# A minibinder for RuvB, swap by swap

Our target was the Holliday junction branch migration complex subunit RuvB from Rickettsia africae.

Target sequence: MTNILSPEKSENDQELPIRPSYLQEFVGQQQIKENLSVFIKAAKSRNEHLDHTLFYGPPGLGKTTLAKIISNEIGGNFKSTSGPAILKVADLAAILTNLEKNDVLFIDEIHRLNTAIEEVLYPAMEDFELDIIIGEGSAARSVKITLPKFTLIGATTRLGLLSNPLRDRFGIPMRLNFYNTEELKKVLNRASKLLDIDLTDSGSEEIAKRSRGTPRIALRLLRRIRDFAAVDGKSRVDKEISDFGLNRLEVDCIGLDSNDYRYLKFIADNYNGGPVGIETIAAALSEQRDALEETIEPYLIQIGLLQRTPRGRVITIAAFEHLKMPVPNQSHHQFNIFNENE

Starting binder: SREAIEIVKFYFKYIIRVIRKEGPDSPEGKKVFEEIMRLTEALEAASPEETEEAFEFLLENANKKDLKNLADRLKGQDNPQLKELYKRIKEKL

Co-folded model of the target and the binder:
């Protein structure tokens, strides 16, 4: 029910008409853009491949789009896959042997590669070689095969999910951050022009502040609000229509939906705000741990409603205020819990 | 080893592509000719069925110009696997 606020890519996302093709067109992530521009120019001036690049940060911030942009800036072909899609070494070898010089290979969720695939990838990244072993036992023959010099672009939600050997082979690590309201307004304004949507400044601001700092979410909301406006016989997307549409979608004034409320209320009601372990939360909500850690928690942390501590997850005073719940007395609640259990 | 033969087949296809693009006498072309010879020799470690599969894949993905280029480099080689590959290429030409 709440897939519209999921920062993960959906098959229903219609990105082709508005996807930027070049770095200049990409909105936000200004430091990344400046550094990539320098690194790409330097690599091209020396007739060398661009160093392997790692994008890390929450989903929906444009990692795949940036990877495609890099391929366009370099002038190489773009090949896209994911860690889960590479099941065996032969799958990786098929991809690598189909590359040409200066091609970009993008691997989304690169932390989900299994160990056997990572070990083959290491010499491919470092030396542009694959090692294969034909036969078994003492009769086995080892052969090194040469690959074209390509650029690997990896994407992950968190740097810590990568093994140290894999992480160290990326020469250009880049952190993507949540967008602020002004940056998201630029994303929305650009998209509205390309989609021929009459978006006012007030409409743009209302959508932006409720989009969880995430361009992918902002664009989904824009399309849905356009639909609400059209059914009302209106072509203009202003604050009033945007607020109406977002309320219909059950998105609150700071971009929280029913899933965020379930998460926060569970901790508030059952653990007096925490601490509580993520495995306990995941079990109680019938959710995968990774889904909570990648799609719900990062935004809640960013806006100051949640903290990750060594003892577990803790919601903040701001979270209780947003839920319109009284802030618990930590000593009093701990004492009451022990008394009730005795 | 089953997976190794799949990789060999993919690499045979890659070699053909490099020779077409860079030319057989280019530094890149000469390098991949050396690699296809070493790879073919290493097939002595594979089963006859696996070797047959790899050679058939190469022949299916090569045009007559590719096969002539390969034959020119394979002529006179003493290794049994290279001799077998040469024979198959000549039969297809």
């Amino acid at each position: 029910m709440t897939n519209i606020l999921s920062p993960e890519k959906s098959e229903n996302d219609q990105e082709l008409p508005i996807r930027p093709s070049y770095l200049q067109e990409f909105v936000g992530q200004q430091q990344i853009k400046e550094n990539l521009s320098v690194f790409i120019k330097a690599a091209k001036s020396r007739n060398e491949h661009l160093d392997h690049t790692l994008f890390y940060g929450p989903p929906g911030l444009g990692k795949t789009t940036l990877a495609k942009i890099i391929s366009n800036e370099i002038g190489g072909n773009f090949k896209s896959t994911s860690g889960p899609a590479i099941l065996k070494v032969a799958d990786l070898a098929a991809i690598l042997t189909n590359l040409e010089k200066n091609d970009v290979l993008f691997i989304d969720e690169i932390h989900r590669l299994n160990t056997a695939i990572e070990e083959v990838l290491y010499p491919a990244m470092e030396d542009f070689e694959l090692d294969i072993i034909i036969g078994e036992g003492s009769a086995a023959r080892s052969v090194k095969i040469t690959l074209p010099k390509f650029t690997l672009i990896g994407a992950t939600t968190r740097l810590g999910l990568l093994s140290n050997p894999l992480r160290d082979r990326f020469g250009i690590p880049m952190r993507l951050n949540f967008y602020n309201t002004e940056e998201l307004k630029k994303v929305l304004n650009r998209a509205s022009k390309l989609l021929d949507i009459d978006l006012t400044d007030s409409g743009s601001e209302e959508i932006a502040k409720r989009s969880r700092g995430t361009p992918r979410i902002a664009l989904r909301l824009l399309r849905r609000i356009r639909d609400f406006a059209a059914v009302d016989g209106k072509s203009r997307v202003d604050k009033e229509i945007s607020d109406f549409g977002l309320n219909r979608l059950e998105v609150d004034c700071i971009g929280l939906d029913s899933n965020d409320y379930r998460y926060l209320k569970f901790i508030a009601d059952n653990y007096n705000g925490g601490p509580v372990g993520i495995e306990t939360i995941a079990a109680a909500l019938s959710e995968q741990r990774d889904a909570l850690e990648e799609t719900i928690e990062p935004y809640l942390i960013q806006i100051g409603l949640l903290q990750r501590t060594p003892r577990g997850r803790v919601i903040t005073i701001a979270a209780f205020e947003h839920l319109k719940m009284p802030v618990p007395n930590q000593s009093h609640h701990q004492f009451n819990i022990f008394n009730e259990n005795e | 080893s089953r997976e190794a033969i799949e990789i060999v087949k993919f690499y045979f296809k890659y070699i053909i592509r490099v020779i077409r693009k860079e030319g057989p006498d280019s530094p890149e072309g000469k390098k991949v000719f050396e690699e296809i010879m070493r790879l073919t020799e290493a097939l002595e470690a594979a089963s006859p069925e696996e070797t047959e599969e790899a050679f058939e894949f190469l022949l299916e993905n090569a045009n007559k110009k590719d096969l002539k280029n390969l034959a020119d480099r394979l002529k006179g080689q003493d290794n049994p696997q290279l001799k077998e590959l040469y024979k198959r290429i000549k039969e297809k030409l």

All structures and all changes in binding were computed, and none was checked by experiment.

## The contact faces of helices 1 and 2

We began with the binder swaps F10→E/A45→K, and the modelled interface deteriorated sharply. On helix 1, E10 still met target A94, but brought a charge to that nonpolar side chain. On helix 2, A45 had rested against target I134 and R141, whereas the longer lysine only grazed target A139. The starting design remained the incumbent.

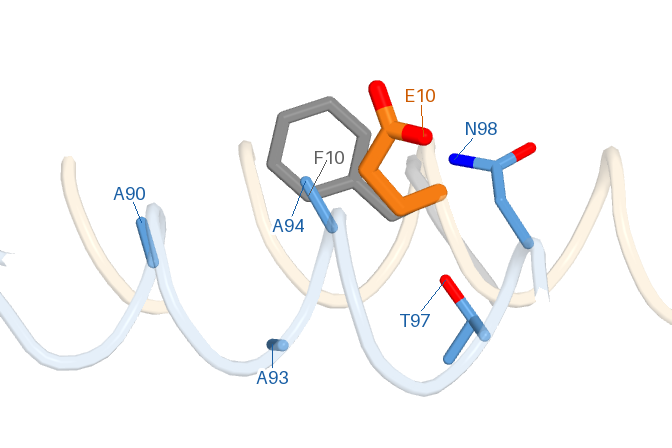
F10→E beside target A90, A93, A94 and T97, with the old side chain gray, the new one orange and target residues blue. In every panel, a dashed line is a polar contact in that particular model; the text follows the consensus of the predictions, so the two can differ.

Step two, F10→W/A46→K, was predicted to be very damaging. Binder F10 had leaned on target A94, and A46, in a loop, had brushed target I134. The larger replacements may have been hard to accommodate, but the variant could not be placed reliably, so we had no new contacts to inspect.

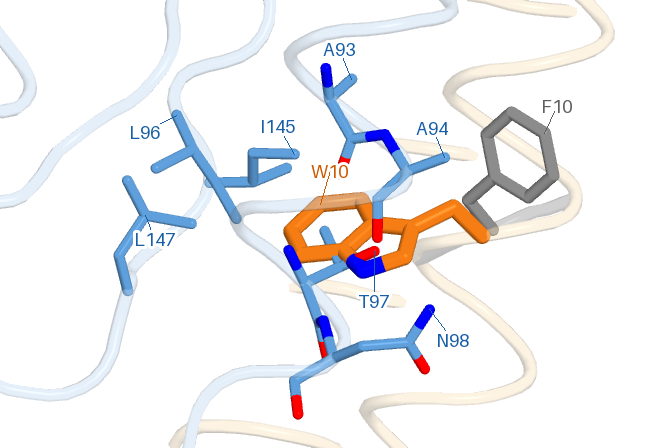
F10→W, laid onto the incumbent's pose, near target A93, A94 and T97.

Next came R38→L/A45→N on helix 2, predicted to be severely harmful. Binder R38 had only skimmed target V143 and K144, while A45 had sat against target I134 and R141. A polar amide might suit that isoleucine poorly, though the binding geometry was again too uncertain to tell.

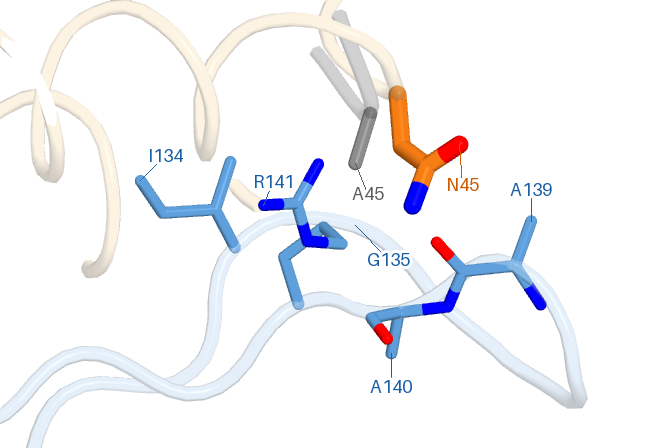
A45→N, laid onto the incumbent's pose, near target I134, A139 and R141.

With I7→E/A42→D, the modelled interface deteriorated greatly. Binder I7 had nestled among target A90, A93 and I132, and A42 had touched target R141. No dependable arrangement emerged, plausibly because burying a carboxylate among nonpolar side chains is costly.

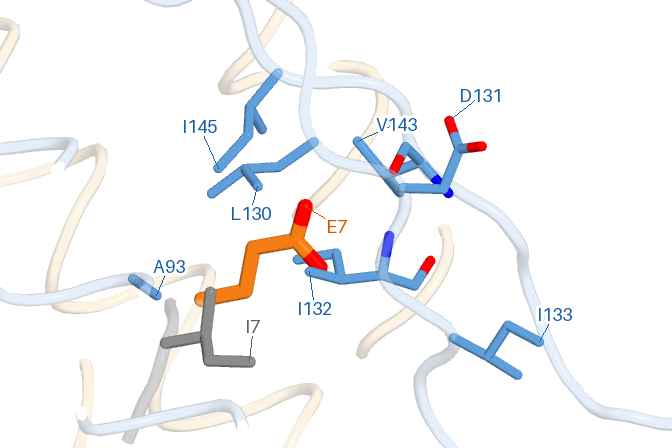
I7→E, laid onto the incumbent's pose, near target A93, L130 and I132.

## Around the target's strands and neighboring helix

In step five, Y11→F/E35→Q was predicted to be helpful. Binder Y11 had touched target I145 and hydrogen-bonded to the backbone of T146. Without the hydroxyl, the ring settled among target T97, L130, I132 and I145, a largely hydrophobic patch, and binder Y14 took over the backbone bond. On helix 2, Q35 kept the hydrogen bond to target T146 and added contact with I145. The swaps shared the credit, and both entered the incumbent.

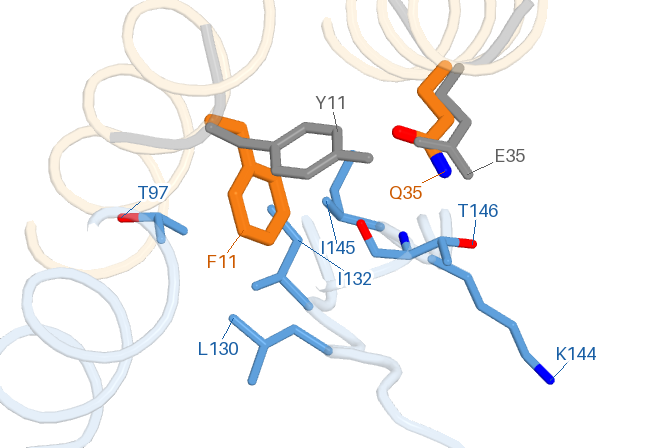
Y11→F/E35→Q with target T97, L130, I132, I145 and T146.

On that background, L39→W/A45→T was predicted to be highly damaging. Binder L39 had lain against target V143, but tryptophan scarcely reached target I134, and T45 found no lasting partner. The binder shifted, and its E3 lost contact with target K88 and A90. Perhaps helix 2 had too little room for the added bulk.

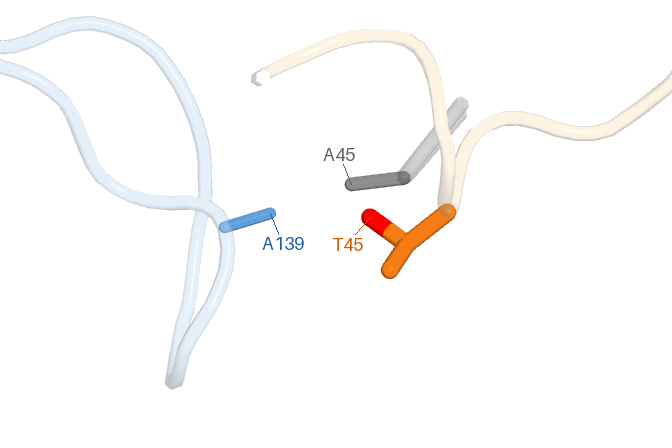
A45→T near target A139, with the old binder laid onto the new pose.

The modelled interface deteriorated badly in step seven, which was K9→A/F10→I/N63→S. Binder I10 kept the phenylalanine's contacts with target A90, A93 and A94 and added T97, while positions 9 and 63 engaged nothing steadily before or after. Elsewhere, binder I7, F11 and Y14 lost target A93, T97 and P148, respectively, suggesting that helix 1 sat less snugly.

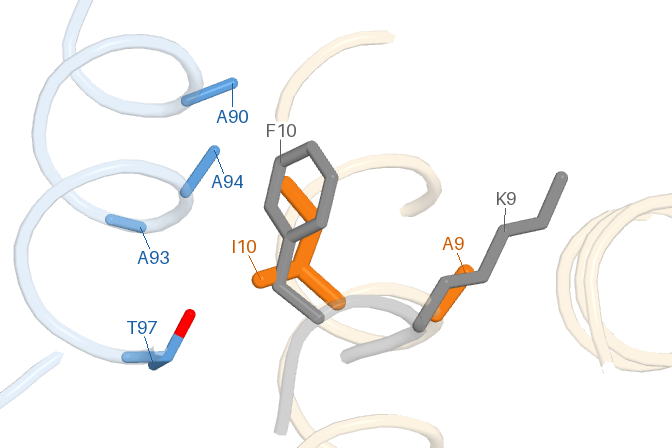
F10→I and K9→A with target A90, A93, A94 and T97.

Then F11→Y/R17→K/Q35→E was predicted to be strongly harmful. Restoring the tyrosine and glutamate came with the old arrangement: the ring left target T97, L130 and I132, and binder Y14 gave up its backbone bond. In addition, binder R17 had bonded to the backbone of target T97 and L99 and paired with E100. Lysine, with the same charge but less reach, merely brushed target T97 and N98.

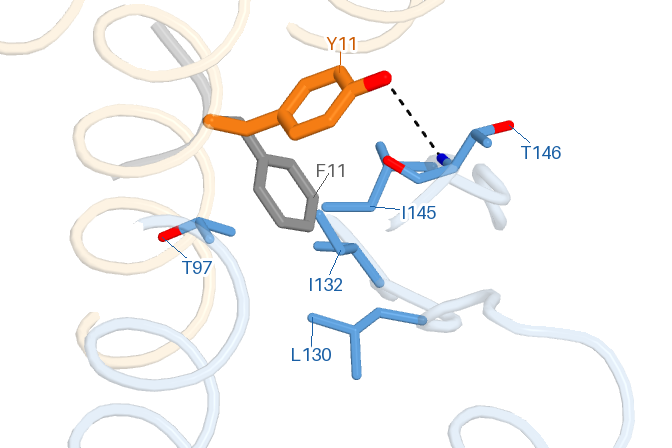
F11→Y among target T97, L130, I132, I145 and T146.

Step nine was F10→I/K68→E, and the modelled interface improved. Binder I10 again added target T97 to the alanines it covered, and Q35 gained a bond to the backbone of target T146. Position 68, on helix 4, had no stable contact in either form. Since the same isoleucine had appeared in step seven, the accompanying swaps apparently mattered, in ways their contacts did not explain. This pair was carried forward.

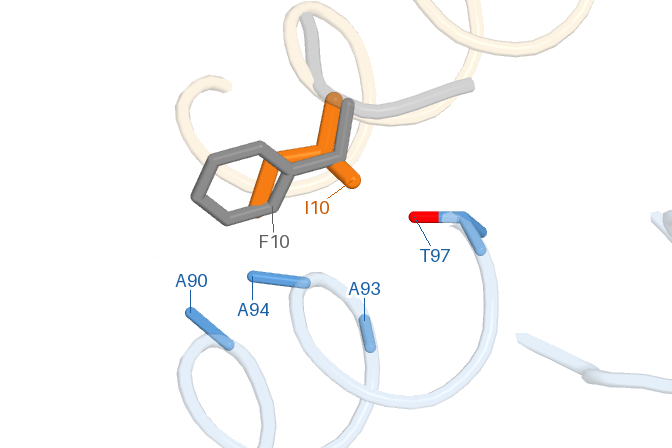
F10→I against target A90, A93, A94 and T97.

## The rim and the residues it surrounds

The swaps I7→T/A42→E/E44→I were predicted to be very harmful. Binder I7 had spanned target V89, A90 and I132, and the smaller, more polar threonine retained only I132. The salt bridge to target R141 passed from binder position 44 to 42, while binder E3 lost its hold on target A90. Relocating a charge pair seemingly could not offset the thinner packing.

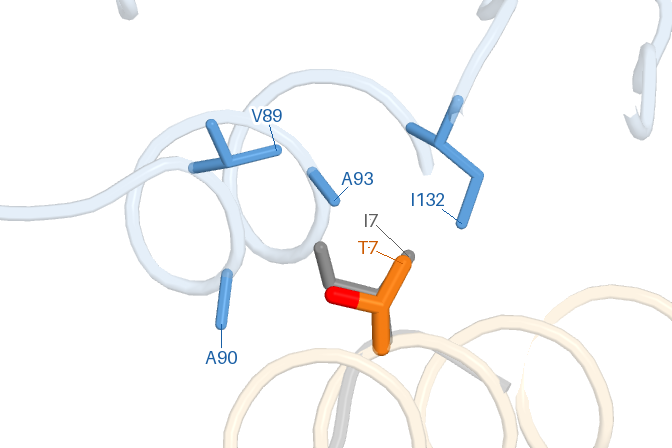
I7→T beside target V89, A90, A93 and I132.

Step eleven, S47→T/Q81→L, was predicted to be harmless, with no real gain. These binder positions, in a loop and on helix 5, made no persistent contact with the target before or after. The incumbent stayed.

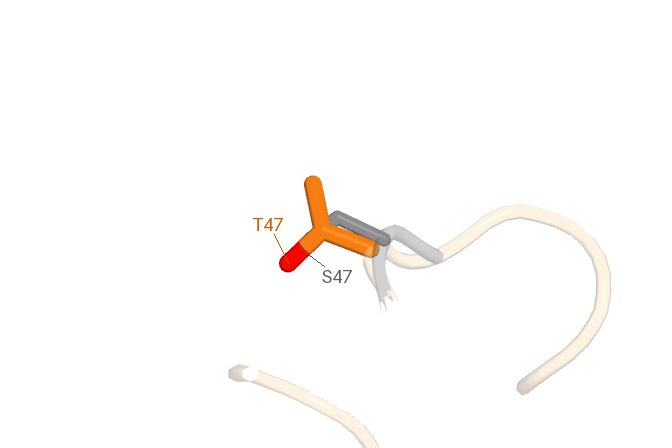
S47→T, with no target residue near enough to be drawn.

E22→Y/R38→A followed and was predicted to be tolerated, leaving things about level. The new tyrosine on helix 1 just reached target E100, where the glutamate had lacked a regular partner. Binder position 38 only skimmed target V143 either way, so its long side chain probably contributed little. Neither swap was kept.

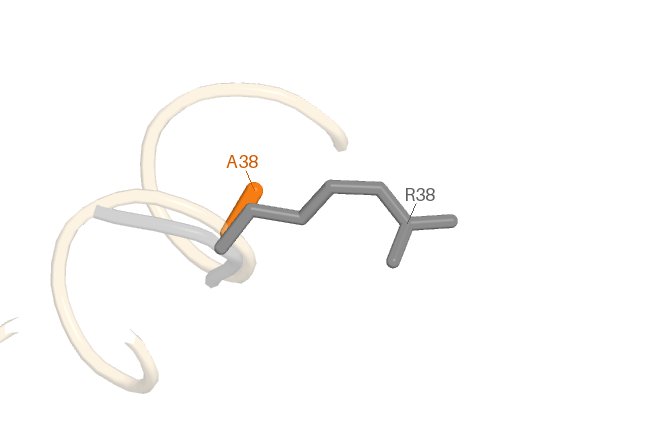
R38→A, with no target residue within drawing range.

## Along helix 1 and across to target R141

For E3→K/F11→W/E44→M, the modelled interface deteriorated steeply. Binder E3 had hydrogen-bonded to the backbone of target V89 and A90, at the start of a helix, where a negative charge is generally welcome. Binder F11 had occupied the hydrophobic patch, and E44 had paired with target R141. Charge reversal or crowding could have been responsible, but no trustworthy pose was available to show it.

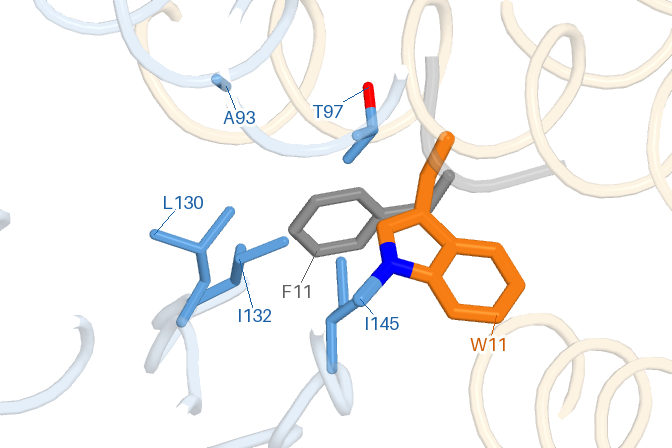
F11→W with target A93, T97, L130, I132 and I145.

Step fourteen, I7→W/Y14→T, was predicted to be severely damaging. Tryptophan kept the isoleucine's partners and added target A93, V120 and L130. However, binder T14, though hydrogen-bonded to target T97, lacked the tyrosine's reach to I145, T146 and P148, and binder E3 lost its backbone bonds. Broader contact at one position had come with losses on either side.

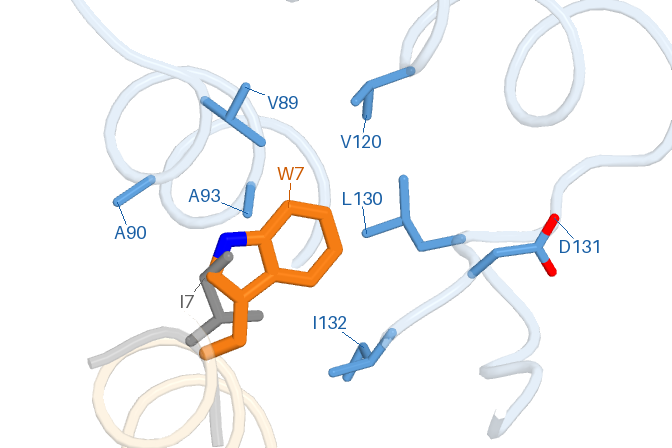
I7→W among target V89, A90, A93, V120, L130 and I132.

R17→E/E44→M was predicted to be harmful, though less drastically. Binder R17 had donated a hydrogen bond to the backbone of target T97, which a carboxylate cannot do, and methionine could not continue the salt bridge to target R141. Neither new side chain held on to the target.

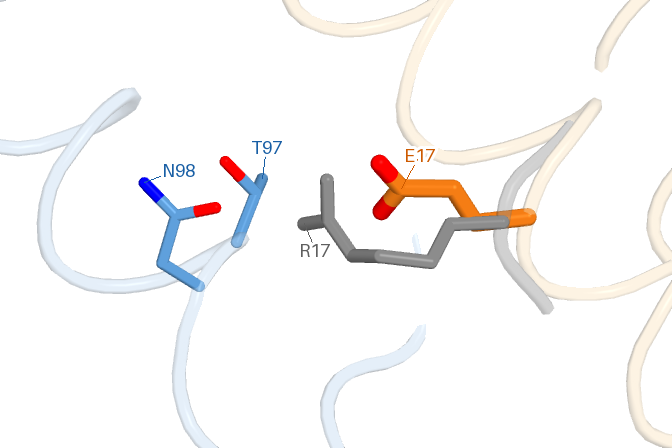
R17→E near target T97 and N98.

With F11→L/Y14→L, the modelled interface deteriorated markedly. Binder L11 kept target I132 and I145 but missed T97 and L130, and binder L14 retained only target T97. The hydrogen bonds from binder positions 14 and 35 to target T146 disappeared. Hydrophobicity alone seemed insufficient without the reach of the rings and the tyrosine's hydroxyl.

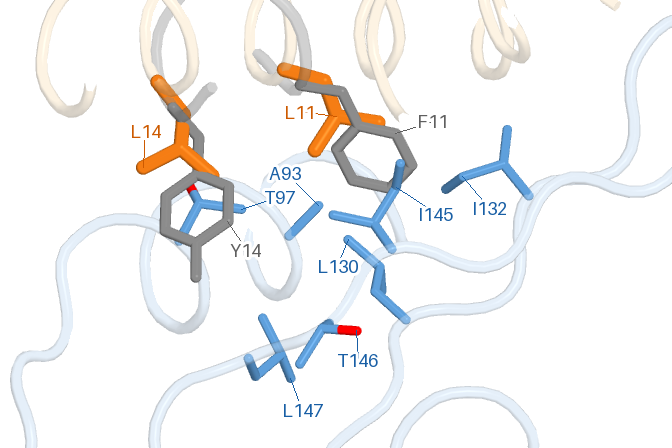
F11→L/Y14→L with target T97, L130, I132, I145 and T146.

Step seventeen, I15→L/V32→A/E44→G, was predicted to be advantageous. Binder I15 had hardly reached target I145, while leucine, branching farther from the backbone, settled against it. On helix 2, position 32 remained without a steady partner, and glycine gave up the salt bridge to target R141. Closer packing was a plausible cause, although no swap was isolated. All three joined the incumbent.

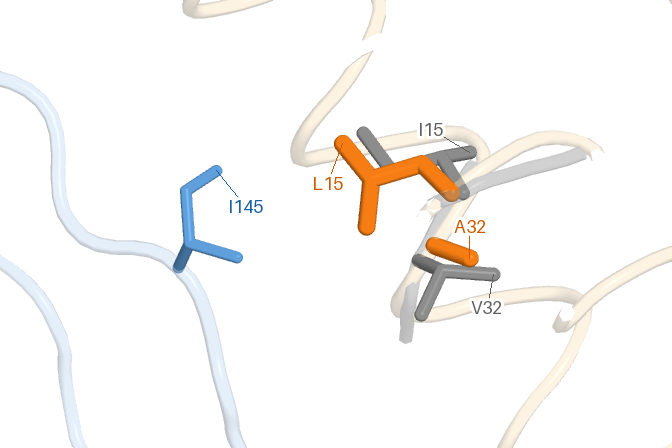
I15→L and V32→A with target I145.

## What this target wanted from a binder

That incumbent was the best design overall, predicted to bind far better than the start. It carried F10→I/Y11→F/I15→L/V32→A/E35→Q/E44→G/K68→E.

Final binder: SREAIEIVKIFFKYLIRVIRKEGPDSPEGKKAFEQIMRLTEALGAASPEETEEAFEFLLENANKKDLENLADRLKGQDNPQLKELYKRIKEKL

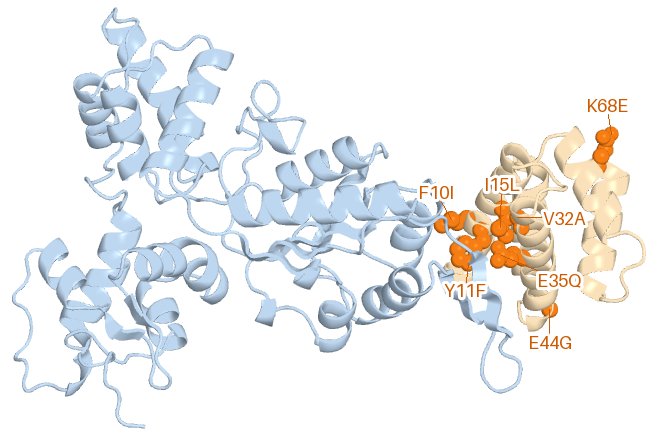
The whole final complex, with the target pale blue, the binder pale orange and side chains that differ from the start as orange spheres.

The predictions favored a closely fitted hydrophobic face on binder helix 1. That meant isoleucine at 7 against target V89, A90 and I132, phenylalanine at 11 among target T97, L130, I132 and I145, and leucine at 15 beside target I145. Isoleucine at 10 covered the target's helix, though its outcome varied with the accompanying swaps. On helix 2, the favored designs kept L39 against target V143 and small alanines at 42 and 45.

Around that core, the predictions favored hydrogen bonds to the target's backbone: from binder E3 to target V89 and A90, from binder R17 to target T97, and from binder Y14 and Q35 to target T146. The salt bridge from binder position 44 appeared dispensable, as did the arginine at 38.

Because swaps always came in groups, the warnings remained inferences. The predictions argued against polar or charged residues at binder position 7, tryptophan at 7, 10, 11 or 39, smaller nonaromatic residues at 11 and 14, larger side chains at 45, and reversed charges at 3 or 17.